Mutations in a helical minibinder designed against a clostridial redox protein

The target is a putative redox protein from Clostridia, annotated as a regulator of disulfide bond formation. The sequence used here may be one domain of it.

Target sequence: MRITVKHAGGMAFEGMGHSGESVKISSSTAVSEHLGASPMELVLMGVAGCSGIDIVSILEKMRVNYEKFEIYVDGQRAEEHPKVFTDIQVVYQFWGNDLPEEKISRAIELSFNKYCSVIHTVNKVAQVSYKYEVHSQNS

The binder is an 80-residue minibinder that meets the target with two helices.

Starting design: SLRARIRRLERVLARLQREYDSLAIRLAVNNRAAAKGGLSKKQQKRNARWERWYLRSMAEVRQNIGIVIRRLQAARRALQ

Predicted complex (target, then binder):
Amino acid sequence: MRITVKHAGGMAFEGMGHSGESVKISSSTAVSEHLGASPMELVLMGVAGCSGIDIVSILEKMRVNYEKFEIYVDGQRAEEHPKVFTDIQVVYQFWGNDLPEEKISRAIELSFNKYCSVIHTVNKVAQVSYKYEVHSQNS
Amino acid sequence: SLRARIRRLERVLARLQREYDSLAIRLAVNNRAAAKGGLSKKQQKRNARWERWYLRSMAEVRQNIGIVIRRLQAARRALQ
Repeated sequence: MRITVKHAGGMAFEGMGHSGESVKISSSTAVSEHLGASPMELVLMGVAGCSGIDIVSILEKMRVNYEKFEIYVDGQRAEEHPKVFTDIQVVYQFWGNDLPEEKISRAIELSFNKYCSVIHTVNKVAQVSYKYEVHSQNS
Repeated sequence: SLRARIRRLERVLARLQREYDSLAIRLAVNNRAAAKGGLSKKQQKRNARWERWYLRSMAEVRQNIGIVIRRLQAARRALQ
């Protein structure tokens, strides 16, 4: 696996994956808009994306239909440099009608504990945990 | 221009408000897990650490919202 990341001026970078799609990368600021995700945000997006893809695939095989699926990922960092993640919490959220909670819980467990390579990569340095919620769809 | 600055500040404020609301949801999820019971002592300590983290994060976002609101008010007054 190989990717390219190019400097795009200032504190901005642009990464290219195998598909040719690009991702903007920049330093984090409270007032900056749409410059790109920070490097540490990209790590968290990898956690969500990897496990999310697994879960979608598993639920499709279980014939579970949902209307919306969102993943929140929060990371606590060490106070001292290099300020690595110490704890990462993943929250999987589903919306739909009469969702089968047992099947959803099992799909999350299979991805989180067995299949998600990104989680198992980062859990060498951070404690990674998850929670989930199943919501009724508003009409 | 002053109008462009106002529009940028309005977008930043909307983003910060969404971030605050998202943190509040995640805090609520964390608190419901604690309320169910059955957590070990390790899990209780971890849950409490996450609660403190969410509360601190929300306080920081709230402070940034205040800063942006003050900047918006000043820019809108200068436009009048």

The site is a surface of beta strands with a nearby loop. On the strands, the target presents aromatic and aliphatic side chains (Tyr72, Val91), acids (Asp74, Asp87, Glu133), a base (Lys131) and neutral polar residues (Gln76, Gln89, Gln127, Ser129). The loop runs from target Thr29 to His34. All structures and outcomes below are predictions, with no affinity measurements behind them. Each mutant is made from the best design so far and compared with it, and mutation names always refer to the binder.

The first mutant is p.Asn30Leu, in helix 1, where the asparagine hydrogen bonds to target Lys131. The calculation disfavors it. The mutant cannot be placed on the target reliably, so its contacts are unknown. Leucine has no side-chain oxygen to offer the lysine, which may account for the result.

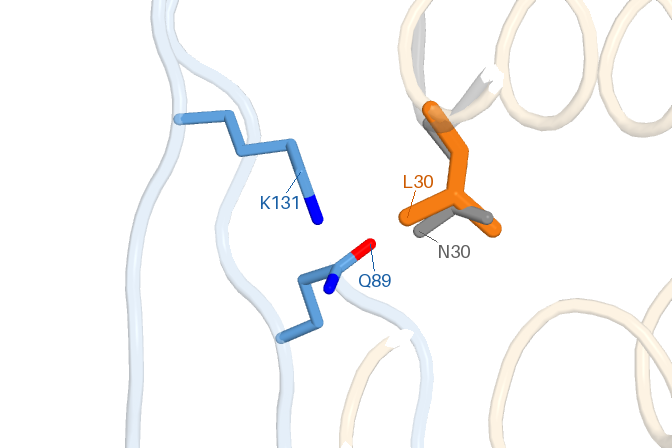
Binder mutation p.Asn30Leu is laid onto the starting design's pose near target Gln89 and Lys131, with the old side chain in gray, the new one in orange and target residues in blue. Here and below, any dashes link polar atoms that lie close in one sampled model; the text follows the consensus of the predictions, so the two can differ.

In helix 2, p.Arg46Lys replaces an arginine that forms a salt bridge with target Asp87 and hydrogen bonds to target Gln127 and Ser129. This mutation is predicted to weaken binding, and no dependable binding mode emerges. Lysine keeps the charge, but its single amino group may be unable to span the partners that arginine reaches in this design.

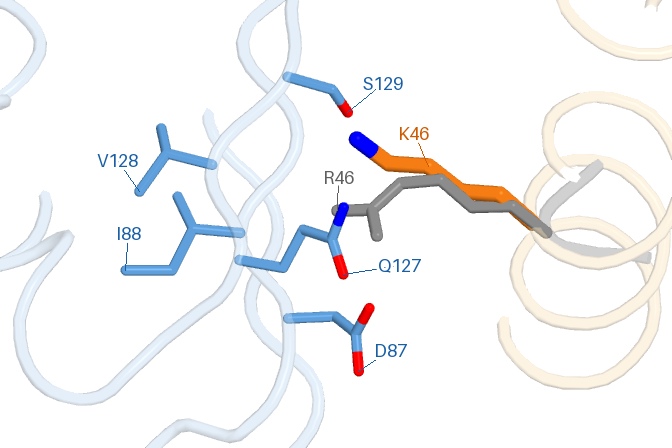
Mutation p.Arg46Lys is laid onto the starting design's pose near target Asp87, Gln127 and Ser129.

The double mutant p.Arg26Glu/p.Arg49Phe changes an arginine in each helix. Binder Arg26 lies against target Tyr72 and forms a salt bridge with target Asp74, while binder Arg49 pairs with target Asp87. The modelled interaction gets weaker, and the position of the binder becomes uncertain. Both mutations remove a positive charge near an acid, and Glu26 could also repel Asp74, but their effects cannot be separated.

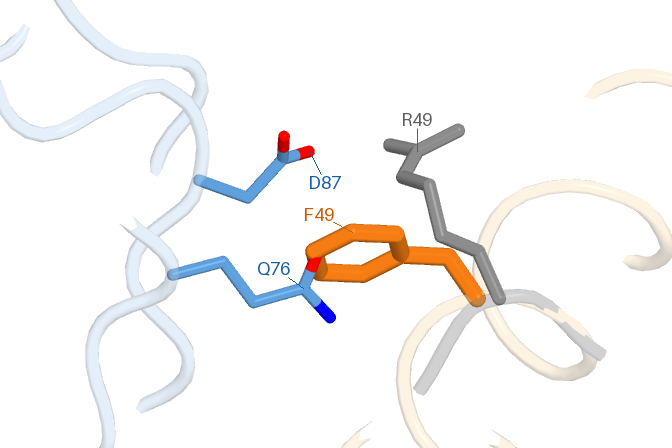
The p.Arg49Phe mutation of the double mutant is laid onto the starting design's pose near target Gln76 and Asp87.

Mutation p.Arg26Met, made alone, replaces the same helix 1 arginine at target Tyr72 and Asp74. It is predicted to strengthen binding, and this mutant becomes the best design so far. Methionine gives up the salt bridge but still touches both residues and also reaches target Val91. A flexible, nonpolar chain probably suits the patch between the tyrosine and the valine better than a charged one does. Other contacts shift too. Binder Asn47 gains a hydrogen bond to target Lys131, and binder Val12 leaves target Val31. Binder Arg46 loses its bonds to target Asp87 and Gln127 and rests against Ser129.

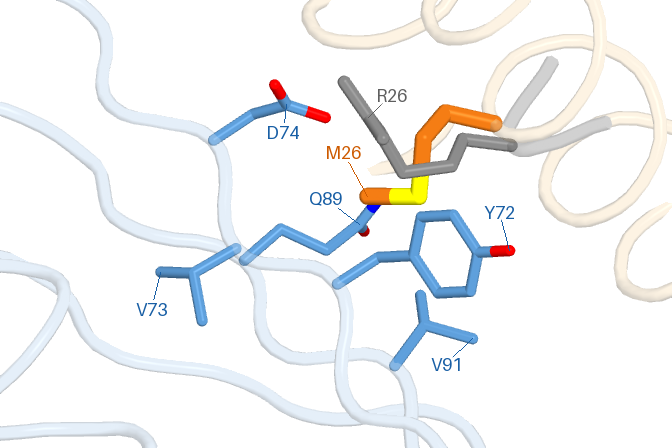
Mutation p.Arg26Met is shown with target Tyr72, Asp74 and Val91.

With Met26 in place, p.Arg32Tyr substitutes the helix 1 arginine that forms a salt bridge with target Glu133. The calculation strongly disfavors the mutant and finds no trustworthy placement for it. Tyrosine cannot supply the countercharge, and its rigid ring may fit poorly where a flexible chain reached out to the glutamate.

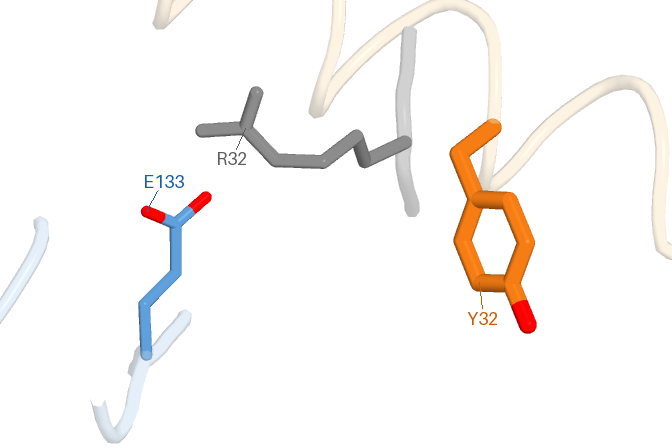
Mutation p.Arg32Tyr is shown with target Glu133.

Mutant p.Arg32His/p.Arg46Gln alters that partner of target Glu133 together with the helix 2 arginine resting on target Ser129. The pair is predicted to be harmful. Binder His32 hydrogen bonds to Glu133, Gln46 only grazes target Gln127 and Ser129, and binder Asn30 gains a hydrogen bond to target Gln89. A mostly neutral histidine may be a poor substitute for a charged partner, although either mutation could be responsible.

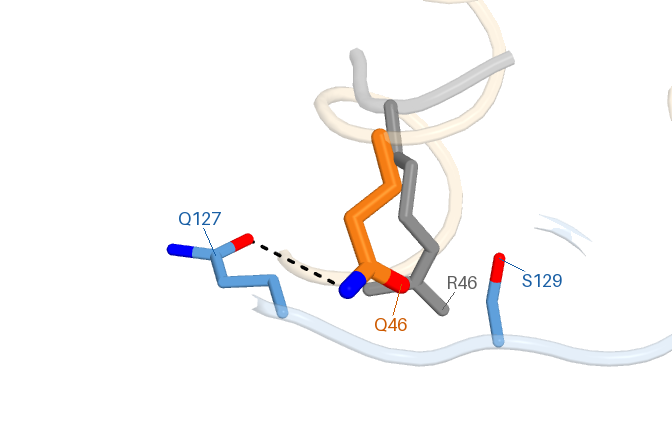
The p.Arg46Gln mutation of the double mutant is shown with target Gln127 and Ser129.

Mutation p.Met26Tyr puts an aromatic ring in place of the methionine that contacts target Tyr72, Asp74 and Val91. The modelled interaction gets much weaker, and the binder has no well-defined position. Since both arginine and methionine are accommodated here, the space may need a slender chain that can bend, which tyrosine lacks.

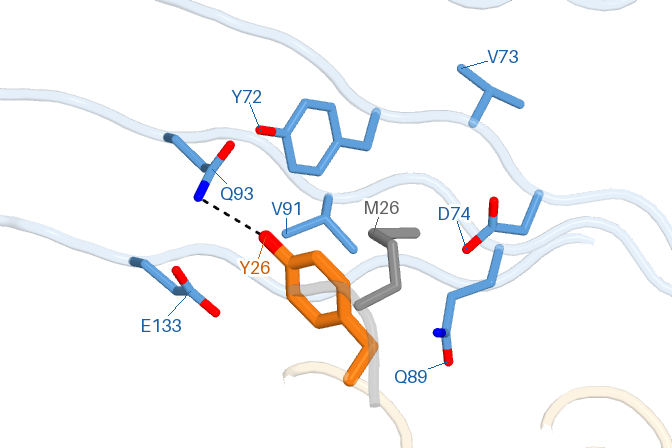
Mutation p.Met26Tyr is shown with target Tyr72, Asp74, Val91 and their neighbours.

Both helices change in p.Val29Gln/p.Trp53Phe. Binder Val29 sits against target Val91, Lys131 and Glu133, and binder Trp53 lies over target Asp74 and Gln76. Together the mutations are predicted to weaken binding greatly, leaving no reliable model of the complex. Glutamine puts a polar group at a nonpolar contact, while phenylalanine offers no hydrogen bond donor to a polar patch. Either could explain the loss.

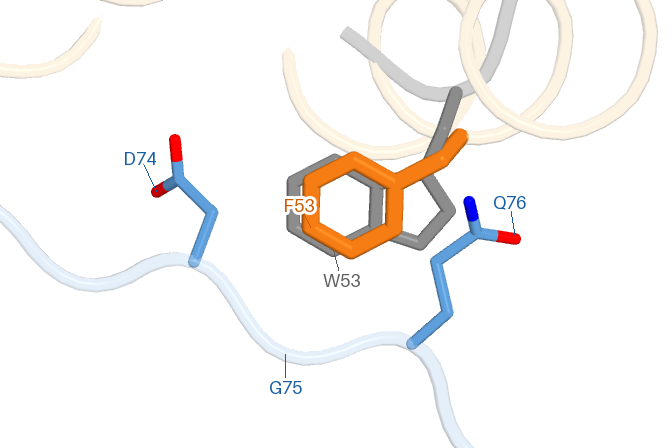
The p.Trp53Phe mutation of the double mutant is shown with target Asp74, Gly75 and Gln76.

Mutation p.Arg32Glu reverses the charge of the binder residue paired with target Glu133. It is disfavored by the calculation. The new glutamate lies close to Glu133, so repulsion probably replaces attraction. Binder Asn30 also loses its hydrogen bond to target Lys131, while binder Ser22 gains contact with target Tyr72. The predicted penalty is smaller than for tyrosine, which suggests that shape matters at position 32 as well as charge.

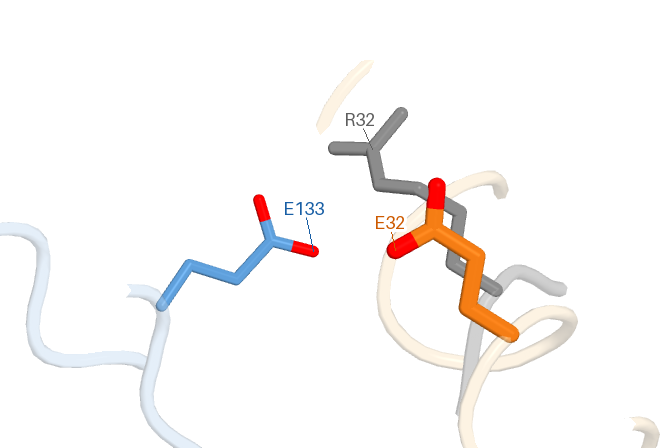
Mutation p.Arg32Glu is shown with target Glu133.

In the best design so far, binder Arg49 forms a salt bridge with target Asp87 and a hydrogen bond to target Gln127. Replacing it, in p.Arg49Tyr, is predicted to be very harmful, and the mutant's placement is uncertain. With Arg46 no longer paired with Asp87, the mutation probably leaves that acid without a countercharge. This agrees with the earlier double mutant that carried phenylalanine here.

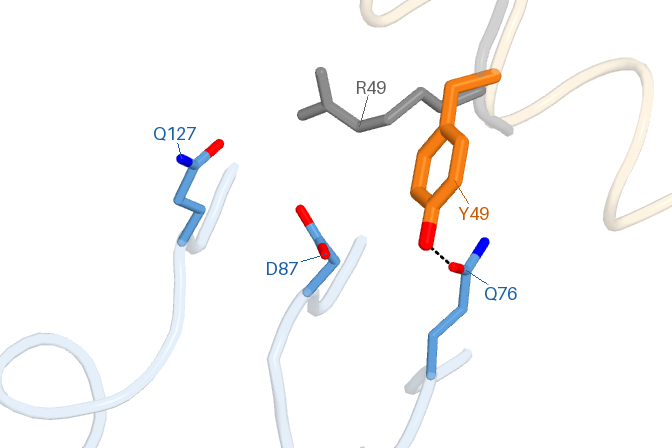
Mutation p.Arg49Tyr is shown with target Gln76, Asp87 and Gln127.

Mutation p.Arg46Asn shortens and neutralizes the helix 2 side chain that touches target Ser129. It is predicted to be harmless but brings no clear gain, so Arg46 is retained. The asparagine hydrogen bonds to target Gln127 and Ser129, which may make up for the lost contact. A positive charge here seems dispensable in the Met26 design, even though lysine was disfavored in the starting design, where Arg46 was more heavily engaged.

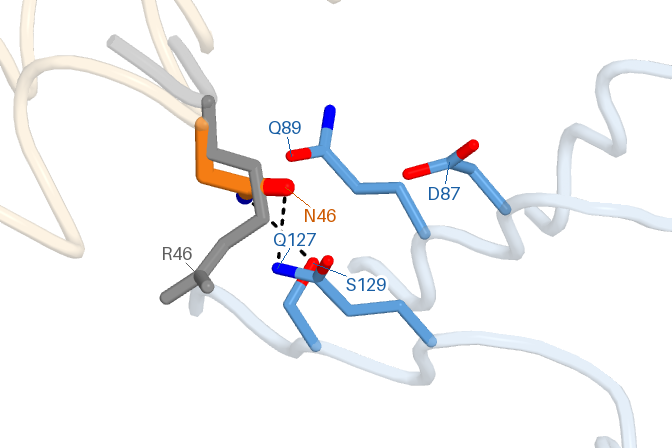
Mutation p.Arg46Asn is shown with target Asp87, Gln89, Gln127 and Ser129.

Mutant p.Ala33Ser/p.Trp53His changes the helix 1 alanine that touches target Lys131 and the helix 2 tryptophan over target Asp74 and Gln76. The calculation strongly favors it, and it becomes the best design so far. Binder Ser33 keeps the contact with Lys131 and adds a hydrogen bond to it. Binder His53 hydrogen bonds to Asp74 while staying against Gln76. Binder Asn30 and Tyr54 lose their own hydrogen bonds to Lys131 and Asp74, respectively, and binder Val12 now meets target Val31, Ser32 and Glu33 in the loop. Each new side chain gives a charged target residue a polar partner, a plausible source of the gain, but neither mutation can be credited alone.

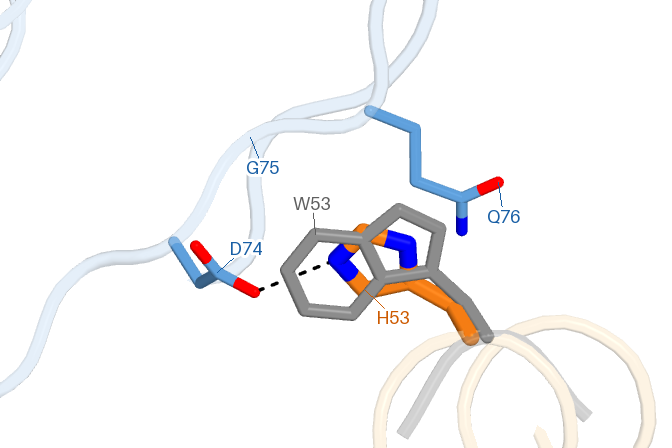
The p.Trp53His mutation of the double mutant is shown with target Asp74, Gly75 and Gln76.

Mutation p.Asn30Leu is next made in the design carrying Met26, Ser33 and His53, where the asparagine touches target Lys131 without hydrogen bonding to it. Predicted binding is much weaker. The leucine makes only marginal contact with target Gln89 and Lys131, and binder Asn47 loses its hydrogen bond to the lysine. Leucine is thus disfavored whether or not Asn30 makes a hydrogen bond, perhaps because a nonpolar group disturbs the polar surroundings of Lys131.

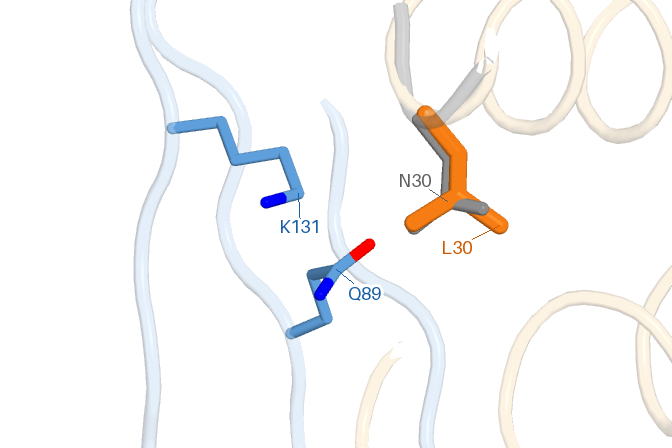
Mutation p.Asn30Leu is shown with target Gln89 and Lys131.

Mutation p.His53Gln replaces the histidine that hydrogen bonds to target Asp74 and lies against target Gln76. It is strongly disfavored by the calculation. Glutamine keeps the Gln76 contact but does not bond to Asp74, and binder Ser33 loses its hydrogen bond to target Lys131. Polarity alone is evidently not enough. The compact histidine ring may hold a donor in a position that neither the flexible amide nor the larger tryptophan matches.

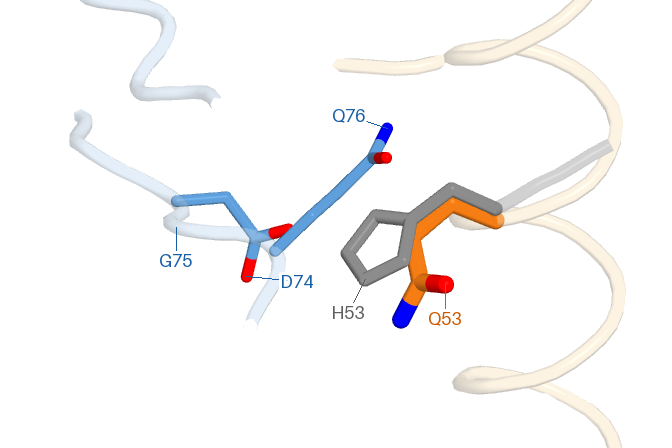
Mutation p.His53Gln is shown with target Asp74, Gly75 and Gln76.

In helix 1, p.Ile25Trp enlarges a side chain that rests on target Tyr72. The modelled interaction weakens sharply. Tryptophan still touches Tyr72 and also reaches target Gln93, so the contacts do not explain the result. Its bulk may be awkward to accommodate.

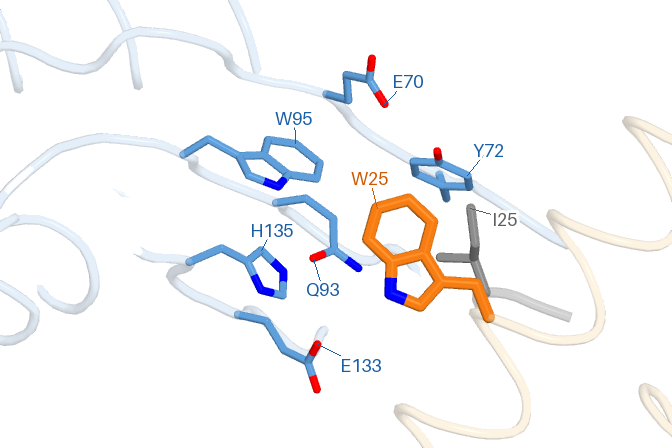
Mutation p.Ile25Trp is shown with target Tyr72, Gln93 and surrounding residues.

Mutation p.Asn30Asp adds a negative charge, with little change in shape, to the binder residue lying against target Lys131. It is predicted to weaken binding considerably. The aspartate does form a salt bridge with Lys131, but binder Ser33 loses its hydrogen bond to that lysine. The acid may draw Lys131 out of a better arrangement, or be costly to shield from water. Taken with the leucine mutants, this suggests that position 30 suits a neutral polar side chain.

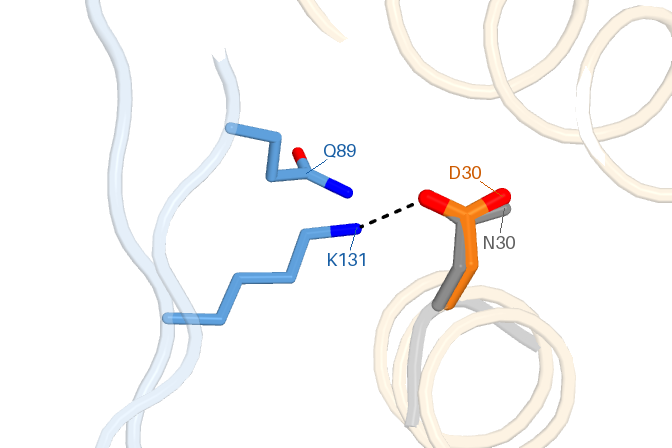
Mutation p.Asn30Asp is shown with target Gln89 and Lys131.

Further along helix 2, p.Asn64Ala trims a side chain that touches Val31 in the target loop. The calculation disfavors the change. Alanine makes no consistent contact with the target. Binder Val12 also loses target Ser32, and binder Arg15 loses its hydrogen bonds to the backbone of target Ala30 and Ser32. Asn64 may therefore help to seat the loop against both helices.

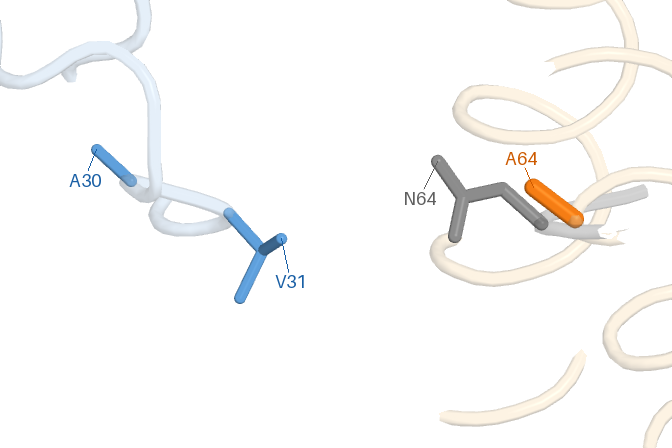
Mutation p.Asn64Ala is shown with target Ala30 and Val31.

Mutation p.Arg11Glu reverses a charge in helix 1 that pairs with Glu33 of the target loop. It is predicted to be harmful. The glutamate has no lasting target contact, and binder Arg5 and Arg8 form salt bridges with Glu33 instead. Meanwhile binder Val12 and Arg15 lose their contacts with target Ser32, and Arg15 leaves target His34. The substitute salt bridges apparently do not hold the loop in the same way.

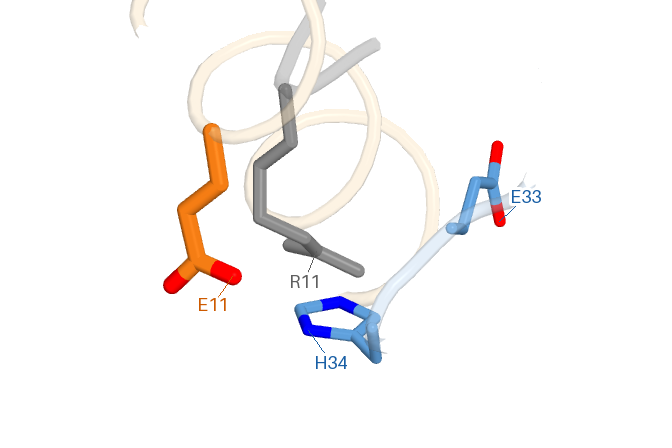
Mutation p.Arg11Glu is shown with target Glu33 and His34.

Mutant p.Val12Leu/p.Arg46Glu changes the helix 1 valine that touches target Val31, Ser32 and Glu33, along with the arginine on target Ser129. The modelled interaction gets weaker. Binder Glu46 hydrogen bonds to Ser129, but Leu12 has no steady contact with the target. Binder Arg11 loses its salt bridge with target Glu33, and binder Arg15 loses target Ser32 and His34. The losses cluster at the loop, hinting that leucine fits poorly there, but a contribution from Glu46 cannot be excluded.

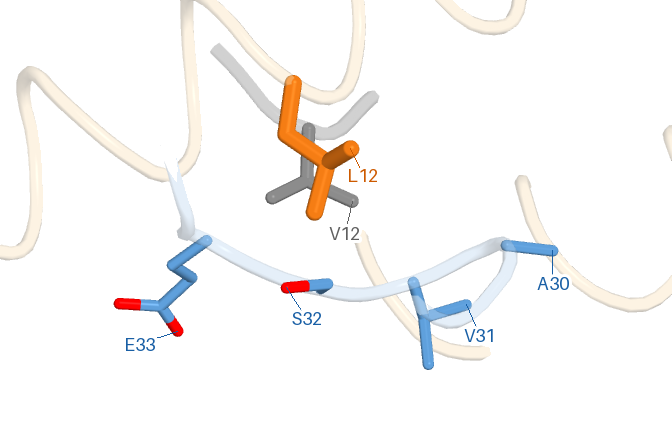
The p.Val12Leu mutation of the double mutant is shown with target Ala30, Val31, Ser32 and Glu33.

The best design overall is p.Arg26Met/p.Ala33Ser/p.Trp53His. The calculation favors it over the starting design by a wide margin and models its interface with confidence.

Final design: SLRARIRRLERVLARLQREYDSLAIMLAVNNRSAAKGGLSKKQQKRNARWERHYLRSMAEVRQNIGIVIRRLQAARRALQ

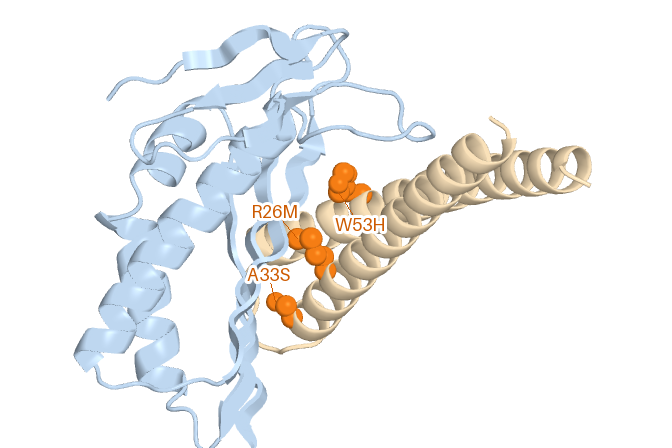
The final complex is shown with the target in pale blue, the binder in pale orange and the side chains that differ from the start as orange spheres.

On the strands, the predictions favor modestly sized nonpolar side chains against target Tyr72 and Val91, with a flexible methionine at binder position 26 and isoleucine at 25. Binder Val29 also lies here, though it was changed only alongside another mutation. Around target Lys131 they favor neutral polar residues, namely binder Asn30, Ser33 and Asn47. Target Asp74 is best served by histidine at binder position 53, which arrived together with Ser33. Nearby, binder Trp50 lies across the strands and Tyr54 hydrogen bonds to target Gln89, but neither was varied. The acids at target Glu133 and Asp87 call for arginines at binder positions 32 and 49, while position 46 accepts asparagine as well as arginine.

At the target loop, the predictions favor keeping binder Arg11 opposite Glu33 and Asn64 against Val31, with Val12 and Arg15 completing the contact. They weigh against large aromatic side chains at binder positions 25, 26, 32 and 49, acids facing the target's glutamates, leucine or aspartate at position 30, and glutamine at 53. Here, a new salt bridge or a larger side chain is no assurance of stronger predicted binding, particularly when it displaces neighbouring hydrogen bonds.